# Substitutions at an Antibody Interface with a DUF2188 Domain

The target is a DUF2188 domain-containing protein from *Terribacillus*, and the binder is an antibody Fv.

Target sequence: MTEKSDQYFEDRANSDEARYHVVPNADEGWGIKREGSEDHEYTASSKSDVVEEAKKRAQDAGTMAIIHDDNGQIEEQHNYES

Starting binder, heavy (H:) and light (L:) chains: VH: QVQLQESGAEVMKPGASVKISCKATGYNLSLYFMEWVKQRPGHGLEWIGEIALFLGYIYYNEKFKGKATFTADTSSNTAYMQLSSLTSEDSAVYYCARDFRGYLYWGQGTTLTVSS VL: DIELTQSPATLSVTPGDSVSLSCRASQSVEEFLHWYQQKSHESPRLLIKYASTLVSGIPSRFSGSGSGTDFTLSINSVETEDFGMYFCQQALLPPITFGGGTKLEIK

Computed backbone of the complex, before any changes:
Amino acid sequence: MTEKSDQYFEDRANSDEARYHVVPNADEGWGIKREGSEDHEYTASSKSDVVEEAKKRAQDAGTMAIIHDDNGQIEEQHNYES
Amino acid sequence: QVQLQESGAEVMKPGASVKISCKATGYNLSLYFMEWVKQRPGHGLEWIGEIALFLGYIYYNEKFKGKATFTADTSSNTAYMQLSSLTSEDSAVYYCARDFRGYLYWGQGTTLTVSS
Amino acid sequence: DIELTQSPATLSVTPGDSVSLSCRASQSVEEFLHWYQQKSHESPRLLIKYASTLVSGIPSRFSGSGSGTDFTLSINSVETEDFGMYFCQQALLPPITFGGGTKLEIK
């Protein structure tokens, strides 16, 4: 086994473990931000709709959904790692 | 490969300010959390706070509000922590660390000595 | 703040001994507890994530157990490279907090 091969697998595993954050969005209420991505992946006015979508995406990816409050502070973490 | 390279050791006088840098290579630091941690001999590890540019989020441990200020330069992929109004209590090793789902990947540390 | 209390503060052992290190949280941190090793003049290295998941590249003599408030790091048959400091870290809620550490030293 080479160091290059081990590093490649570690980098991919970390990418696959990127968390989904539900955060306030000034333009449209709430949004989903994924670690490693520059763009909102989903936005809506209803926090509960955004949370439901974030949980679905996190579950499909086998990672976490992190829910922030109105002030941007983390209030909940939901782990879907198998 | 992912690496965090911190600036070199600093010797400062009380009352001064210092800016510690943390250059990230192998990933885009603006898309992840960056943590800052203080370690003094006999005092263990103290979390200073975190910055996540992609969330517009900065959080300071209450103990370090007014002491530490986080910034970042995305063009150089470098995070910064400024410490103000230095006292001997600020003498420590300071780490930057990348957060992966709550666990940390650490830089090599920056030793700060504040002496009168 | 969630306080983490590590015990014992120091373990003096001979290579080949097996040891257990304790980390107790002041309130439940669920599985969000990580273990680090720090050797002299080095930065911390992650050993165990989420209480019990061994990090790739870490020797199998290391293991972790526990959930909620009581956590254990075990080292089966300590080797000379294992001497150093061991810290637990909780990641459930800010502020992120660390245990005071256990020093593993040669007898």
């Amino acid at each position: 086994m080479t160091e290059k091969s081990d590093q490649y697998f570690e980098d991919r595993a970390n990418s696959d473990e990127a968390r989904y954050h539900v955060v306030p969005n000034a333009d449209e209420g709430w949004g989903i931000k994924r670690e490693g991505s520059e763009d909102h992946e989903y936005t809506a006015s209803s926090k509960s709709d955004v949370v439901e979508e974030a949980k679905k995406r996190a579950q499909d990816a086998g990672t976490m959904a992190i829910i922030h409050d109105d002030n941007g502070q983390i209030e909940e973490q939901h782990n879907y790692e198998s | 490969q992912v690496q965090l390279q911190e600036s070199g050791a600093e010797v400062m006088k009380p009352g001064a300010s210092v800016k510690i840098s943390c250059k990230a290579t192998g990933y885009n630091l603006s898309l992840y959390f960056m943590e800052w941690v203080k370690q003094r001999p006999g005092h263990g590890l103290e979390w200073i706070g975190e910055i996540a540019l992609f969330l517009g989020y900065i959080y300071y441990n209450e103990k370090f509000k007014g002491k530490a200020t986080f910034t970042a330069d995305t063009s150089s992929n470098t995070a910064y922590m400024q410490l103000s109004s230095l006292t001997s209590e600020d003498s420590a090793v300071y780490y930057c660390a990348r957060d992966f789902r709550g666990y940390l990947y650490w830089g090599q540390g920056t030793t700060l000595t504040v002496s009168s | 703040d969630i306080e983490l209390t590590q015990s014992p503060a120091t373990l003096s052992v001979t290579p080949g001994d097996s040891v257990s290190l304790s980390c107790r949280a002041s309130q439940s941190v669920e599985e969000f507890l990580h273990w680090y090793q720090q050797k002299s003049h080095e930065s911390p290295r992650l050993l165990i994530k989420y209480a019990s998941t061994l990090v790739s590249g870490i020797p199998s003599r290391f293991s972790g157990s526990g959930s909620g408030t009581d956590f254990t790091l075990s080292i089966n048959s300590v080797e000379t490279e294992d001497f150093g400091m061991y810290f637990c870290q909780q990641a459930l809620l800010p502020p992120i907090t660390f245990g005071g550490g256990t020093k593993l030293e040669i007898k």

Every structure and every effect on binding below is computed, a presumably reasonable guess and not a measurement. Residues are numbered sequentially along each chain.

## H:p.Tyr32Lys/H:p.Leu55Tyr

The starting binder is the first baseline, meaning the best design so far. H:Tyr32, in CDR-H1, packs against target Glu35 and Gly36. H:Leu55, in CDR-H2, packs against target His21 and Lys33.

Evaluated together, these substitutions give a variant predicted to bind far more weakly than the baseline, which stays. The model settles on no reliable placement for either new side chain. A likely factor is the loss of aromatic packing at 32 and aliphatic packing at 55, but the pair cannot be separated.

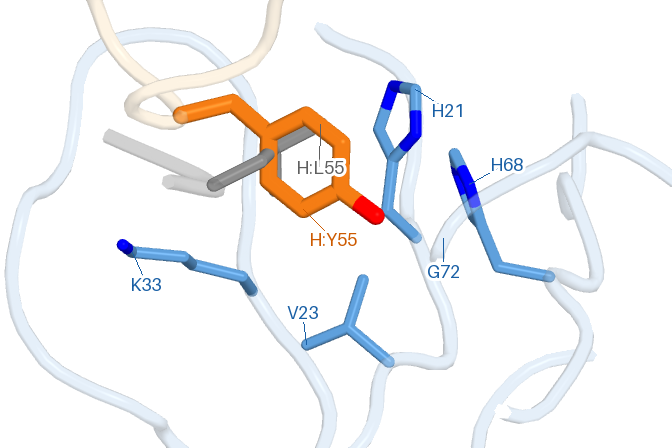
Close-up of H:p.Tyr32Lys/H:p.Leu55Tyr at position 55, with the old side chain gray, the new one orange and target residues blue, including His21 and Lys33. Throughout, dashed lines are the polar contacts of just the one model drawn; only those that persist from model to model count as bonds in the text.

## L:p.Phe32Leu

L:Phe32 sits in CDR-L1 and packs against target Met64 and Asn79.

If this substitution is engineered into the binder, the target is expected to find it an essentially unchanged partner. The baseline stays. L:Leu32 keeps the contact with Met64 but not the one with Asn79, while L:Tyr50 gains packing on Glu81. Leucine is smaller but still nonpolar, which probably suffices beside methionine.

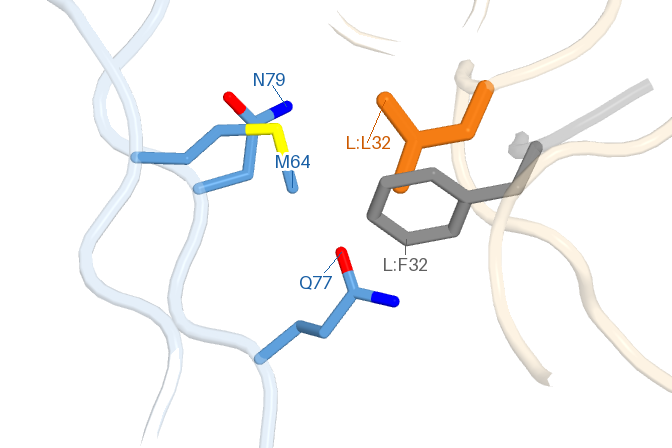
Close-up of L:p.Phe32Leu with target Met64, Gln77 and Asn79.

## H:p.Leu31Asn/L:p.Leu92Lys

H:Leu31, in CDR-H1, shares a backbone-to-backbone hydrogen bond with target Gly36 and packs on Gly36 and Glu38. L:Leu92, in CDR-L3, uses its backbone to hydrogen-bond target Gln77.

Following this double substitution, the modelled complex is less stable than the baseline, which is kept. Neither new residue has a dependable predicted position. Asparagine offers less nonpolar surface than leucine, a possible cost at 31, though the share of each change is unknown.

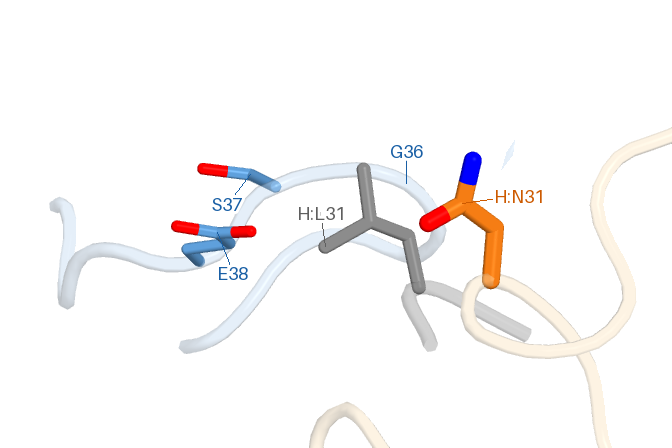
Close-up of H:p.Leu31Asn with target Gly36, Ser37 and Glu38.

## H:p.Tyr32Asn

Here H:Tyr32 changes alone. Its ring still lies against target Glu35 and Gly36 in the baseline.

The variant is predicted to bind more weakly than the baseline, so the tyrosine remains. The placement of H:Asn32 is uncertain. Asparagine is smaller and has no ring, so lost packing is the simplest inference.

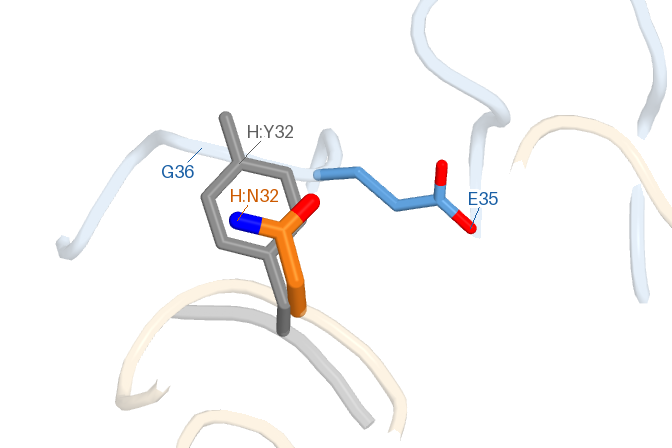
Close-up of H:p.Tyr32Asn with target Glu35 and Gly36.

## H:p.Leu55Gln/L:p.Glu31His

H:Leu55 again starts from its packing on target His21 and Lys33. L:Glu31, in CDR-L1, hydrogen-bonds target Asn79.

With both substitutions engineered in, the target is predicted to find the binder a much looser partner. The baseline does not move. Neither replacement is placed with confidence. Glutamine is polar where leucine was nonpolar, which may hurt at 55; the histidine's contribution cannot be isolated.

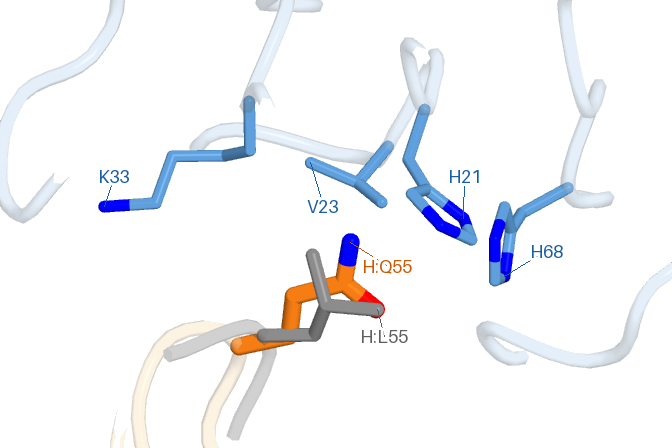
Close-up of H:p.Leu55Gln, the variant laid onto the earlier design's pose, with target His21, Val23, Lys33 and His68.

## H:p.Phe33Tyr/L:p.Ala91Asn

H:Phe33, in CDR-H1, packs on target His21. L:Ala91, in CDR-L3, makes a backbone hydrogen bond to target Gln77.

Following these substitutions, the complex is predicted to be less stable, and the baseline stands. Yet both listed contacts survive, and L:Tyr50 gains packing on Met64. The binder's pose also shifts. These contacts do not explain the weaker result, and neither substitution can be singled out.

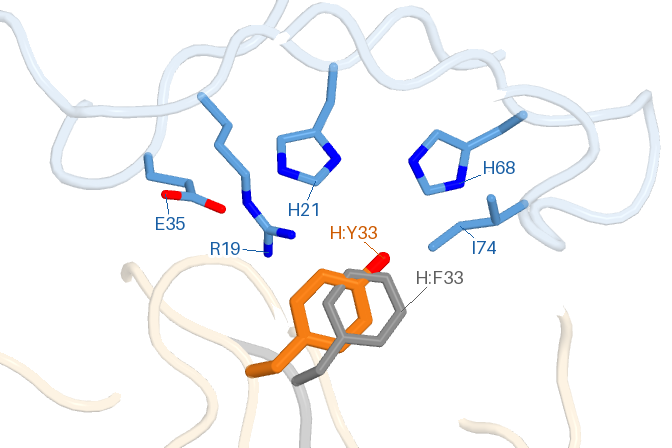
Close-up of H:p.Phe33Tyr with target Arg19, His21, Glu35, His68 and Ile74.

## H:p.Phe33Met/L:p.Leu92Trp

H:Phe33 still packs on target His21, and L:Leu92 still holds Gln77 through its backbone.

This variant is predicted to bind more weakly than the baseline, which carries on unchanged. The model is unsure where either new side chain lies. Methionine is nonpolar but lacks a ring, so lost aromatic packing on His21 may contribute; the tryptophan may matter as well.

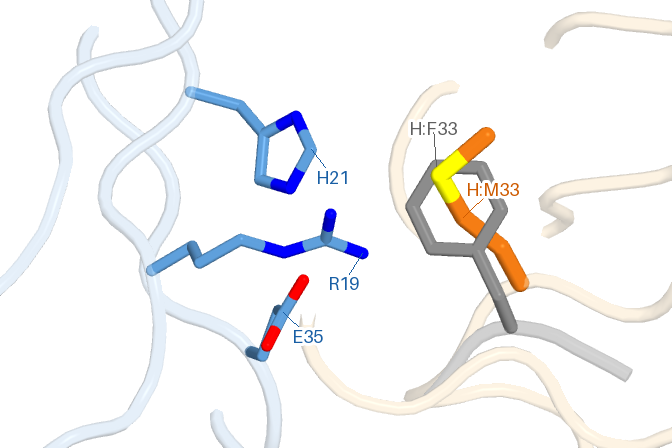
Close-up of H:p.Phe33Met with target Arg19, His21 and Glu35.

## L:p.Thr53Lys/L:p.Ile96Val

L:Thr53, in CDR-L2, and L:Ile96, in CDR-L3, both lack a steady contact with the target.

Engineered with this pair, the binder is predicted to be a tighter partner for the target, and it becomes the new baseline. The side chain of L:Lys53 hydrogen-bonds the backbone of target Glu81. As the pose shifts, L:Lys49 forms a salt bridge with Glu81, while L:Glu31 loses its hydrogen bond to Asn79. L:Val96 still touches nothing steadily. Positive charge near an acidic residue is a plausible source of the gain, though the two substitutions were not separated.

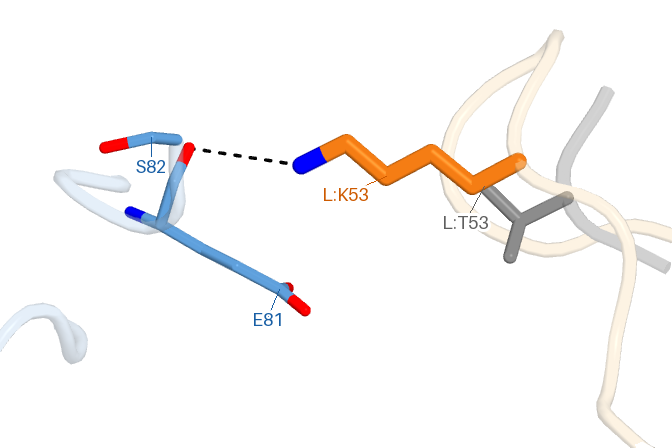
Close-up of L:p.Thr53Lys with target Glu81 and Ser82.

## H:p.Leu31His/H:p.Phe54Asp

In the new baseline, H:Leu31 keeps its backbone pairing with target Gly36 and its packing on Gly36 and Glu38. H:Phe54, in CDR-H2, packs on target His21 and Glu35 and makes a backbone hydrogen bond to Lys33.

Following the double substitution, the complex is modelled as less stable, and the baseline is retained. H:His31 keeps only packing on Gly36. H:Asp54 retains the backbone bond to Lys33, and its side chain hydrogen-bonds the backbone of Gly36. The pose shifts, costing H:Tyr32 its packing on Glu35 and Gly36, and L:Lys49 its salt bridge with Glu81. The new polar contact probably does not repay the lost packing.

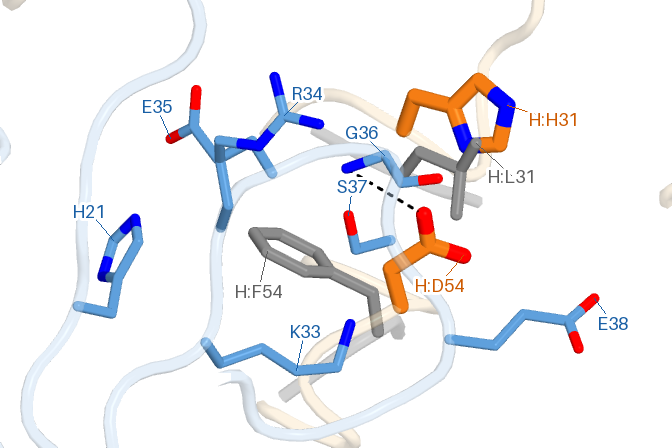
Close-up of H:p.Leu31His/H:p.Phe54Asp with target His21, Lys33, Glu35, Gly36 and Glu38.

## L:p.Lys49Asp

L:Lys49 is a framework residue. It has a salt bridge with target Glu81 but also lies near Arg12, which carries the same positive charge.

This variant is predicted to bind far more strongly than the baseline and replaces it. L:Asp49 hydrogen-bonds target Tyr8. H:Gln1 and H:Val2 gain packing on Glu10, and H:Val2 adds a backbone hydrogen bond there. In exchange, L:Phe32 loses packing on Asn79 and L:Lys53 its bond to the Glu81 backbone. Removing the like charge near Arg12 is a likely reason for the gain.

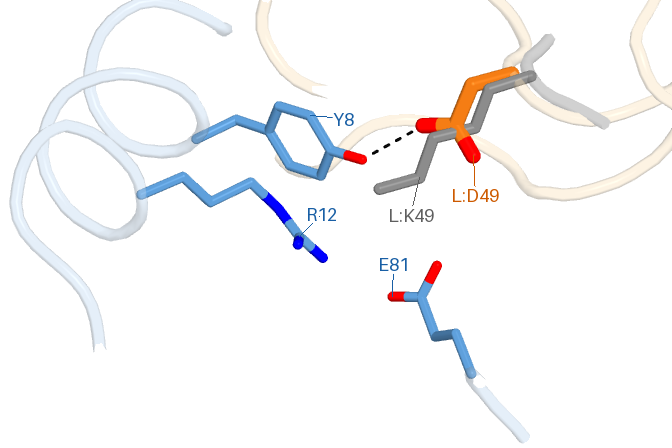
Close-up of L:p.Lys49Asp with target Tyr8, Arg12 and Glu81.

## H:p.Tyr103Arg

H:Tyr103, in CDR-H3, packs on target Tyr8 and Phe9 and hydrogen-bonds Tyr8.

With arginine here, the target is expected to find the binder a looser partner, so the baseline holds. H:Arg103 sits near target Arg12. H:Gln1 and H:Val2 lose their contacts with Glu10, although H:Val2 now packs on Phe9, L:Glu31 hydrogen-bonds Asn79 and L:Tyr50 packs on Met64. Exchanging an aromatic ring for a positive charge likely sacrifices packing on Tyr8 and Phe9.

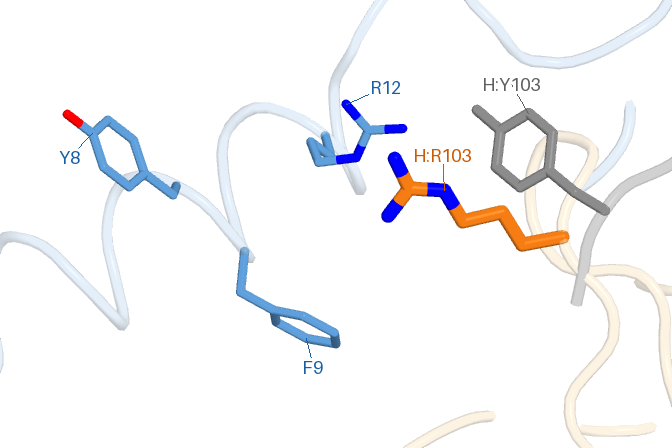
Close-up of H:p.Tyr103Arg with target Tyr8, Phe9 and Arg12.

## H:p.Leu31His

Now position 31 changes alone. H:Leu31 has its backbone pairing with target Gly36 and packs on Gly36, Ser37 and Glu38.

Following the substitution, the complex is predicted to be less stable, and H:Leu31 stays in the baseline. H:His31 keeps the backbone pairing, and its side chain adds hydrogen bonds to the Gly36 backbone and to Glu38. H:Phe100 also gains a backbone bond to Arg19, while H:Gln1 loses packing on Glu10. The contacts do not clearly account for the loss: more hydrogen bonds need not mean better predicted binding.

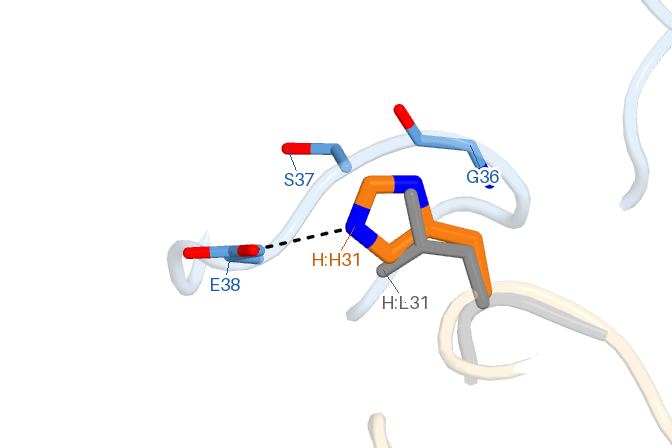
Close-up of H:p.Leu31His with target Gly36, Ser37 and Glu38.

## L:p.Phe32Leu/L:p.Leu92Asn

L:Phe32 now packs on target Met64 and Gln77. L:Leu92 holds Gln77 by a backbone hydrogen bond.

Evaluated as a pair, these substitutions give a variant predicted to bind more strongly than the baseline, and it takes over. L:Leu32 packs on Met64 and Asn79, L:Asn92 keeps the backbone bond, and L:Tyr50 gains packing on Met64 and Glu81. Some heavy-chain packing on Ser37, Gly72 and Gln73 is lost or rearranged. The added L:Tyr50 packing may help, but credit belongs to the pair.

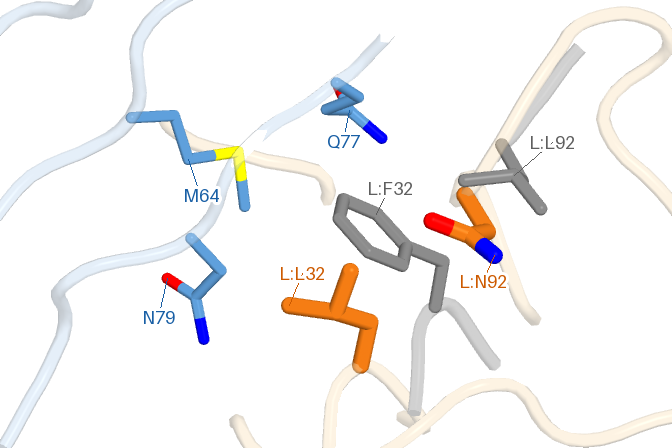
Close-up of L:p.Phe32Leu/L:p.Leu92Asn with target Met64, Gln77 and Asn79.

## H:p.Arg101Tyr/H:p.Gly102Ser

Both positions are in CDR-H3. H:Arg101 forms salt bridges with target Glu17 and Glu81, hydrogen-bonds the Glu17 backbone and packs on Glu17 and Arg19. H:Gly102 makes only marginal contact with Arg19.

With both changes engineered in, the binder is predicted to be a much looser partner for the target; the baseline remains. H:Tyr101 packs on Arg19, Met64, Ile66 and Gln77 and hydrogen-bonds Gln77, while H:Ser102 has no steady contact. The pose shifts, and contacts with Glu10 and Asn14 disappear. Tyrosine cannot replace arginine's salt bridges, a likely part of the cost.

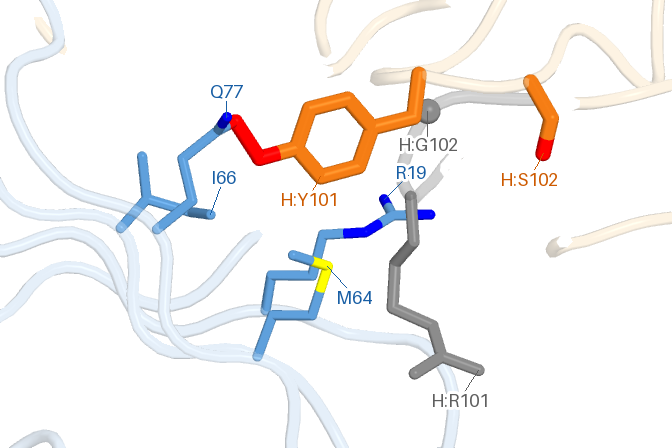
Close-up of H:p.Arg101Tyr/H:p.Gly102Ser, the old binder laid onto the new pose, with target Arg19, Met64, Ile66 and Gln77.

## H:p.Arg101Tyr

The same arginine, with the same contacts to target Glu17, Arg19 and Glu81, is now replaced alone.

Following this substitution, the complex is predicted to be less stable, and the baseline keeps its arginine. H:Tyr101 hydrogen-bonds the Ala13 backbone and packs on Ala13, Glu17, Ala18, Arg19 and Glu35. L:Asp49 even gains a salt bridge with Arg12. Still, both acidic partners of H:Arg101 lose their salt bridges, which again seems the simplest reason.

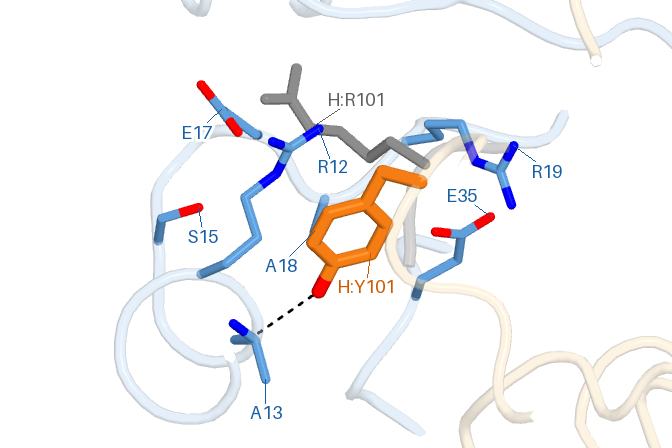
Close-up of H:p.Arg101Tyr with target Ala13, Glu17, Ala18, Arg19 and Glu35.

## H:p.Tyr103Arg on the current baseline

H:Tyr103 still packs on target Tyr8 and Phe9, now in a binder with a different light chain.

This variant is predicted to bind far more weakly than the baseline, which stays. H:Arg103 makes only a marginal contact with Glu81. Backbone bonds from H:Val2 to Glu10 and H:Gly26 to Asn14 vanish, as does the bond from the H:Arg98 side chain to the Ala13 backbone. Losing the aromatic packing on Tyr8 and Phe9 is the likely common thread with the earlier test.

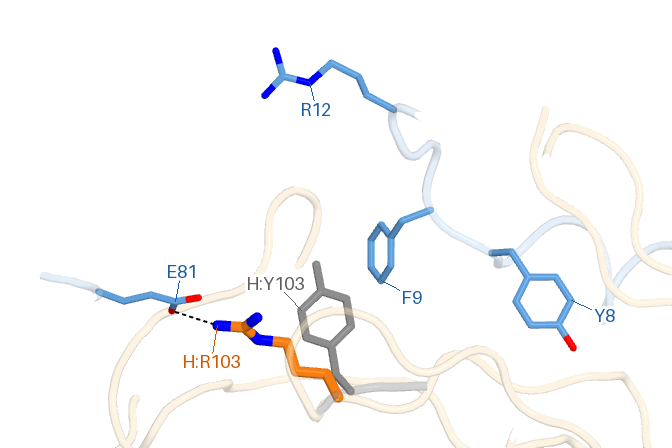
Close-up of H:p.Tyr103Arg with target Tyr8, Phe9, Arg12 and Glu81.

## L:p.Val55Lys

L:Val55, in CDR-L2, packs on target Tyr8.

With lysine here, the target is predicted to find the binder a much looser partner, so the valine is kept. L:Lys55 makes no steady contact, the pose shifts, and heavy-chain contacts with Glu10 and Asn14 are lost. A charged side chain is probably a poor substitute for a small nonpolar one against Tyr8.

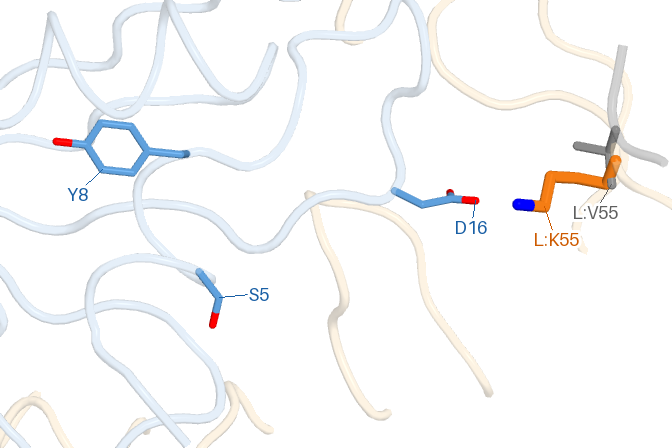
Close-up of L:p.Val55Lys with target Ser5, Tyr8 and Asp16.

## The final baseline

The best design overall is the baseline carrying L:p.Phe32Leu, L:p.Lys49Asp, L:p.Thr53Lys, L:p.Leu92Asn and L:p.Ile96Val. It is predicted to bind far more strongly than the starting binder; whether it really binds is unknown.

Final binder sequence: VH: QVQLQESGAEVMKPGASVKISCKATGYNLSLYFMEWVKQRPGHGLEWIGEIALFLGYIYYNEKFKGKATFTADTSSNTAYMQLSSLTSEDSAVYYCARDFRGYLYWGQGTTLTVSS VL: DIELTQSPATLSVTPGDSVSLSCRASQSVEELLHWYQQKSHESPRLLIDYASKLVSGIPSRFSGSGSGTDFTLSINSVETEDFGMYFCQQANLPPVTFGGGTKLEIK

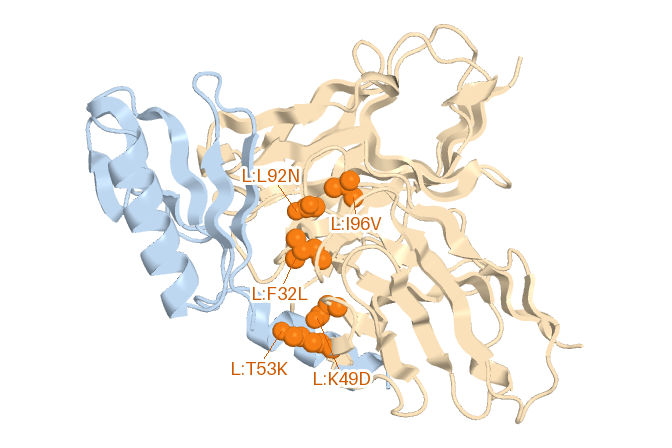
The whole final complex, with the target pale blue, the binder pale orange and the side chains that differ from the start shown as orange spheres.

## What this target wants from a binder

The predictions favor aromatic and nonpolar packing along much of the heavy chain. At H:103, tyrosine suits target Tyr8 and Phe9, and arginine loses in both tests. At H:32, tyrosine suits Glu35 and Gly36; asparagine alone is worse. H:Leu31 is favored beside Gly36 even over a histidine that makes more hydrogen bonds. Keeping H:Phe33, H:Phe54 and H:Leu55 also looks prudent, but their replacements were tested only in pairs.

Charge needs matching to its neighbors. H:Arg101 is favored between the acidic Glu17 and Glu81, and tyrosine does not make up for it. Near Arg12 and Tyr8, L:Asp49 is strongly preferred to lysine. L:Lys53 reaches Glu81 and, in the final model, forms a salt bridge with it, though its benefit was never separated from that of L:Val96.

On the light chain, L:Val55 should stay small and nonpolar against Tyr8; lysine is to be avoided. L:32 accepts phenylalanine or leucine beside Met64. At L:92, asparagine appears in a favorable pair, and lysine and tryptophan in unfavorable ones, so that preference remains tentative. L:Ala91 and L:Asn92 both hold Gln77 through their backbones, so a contact can persist while its side chain changes.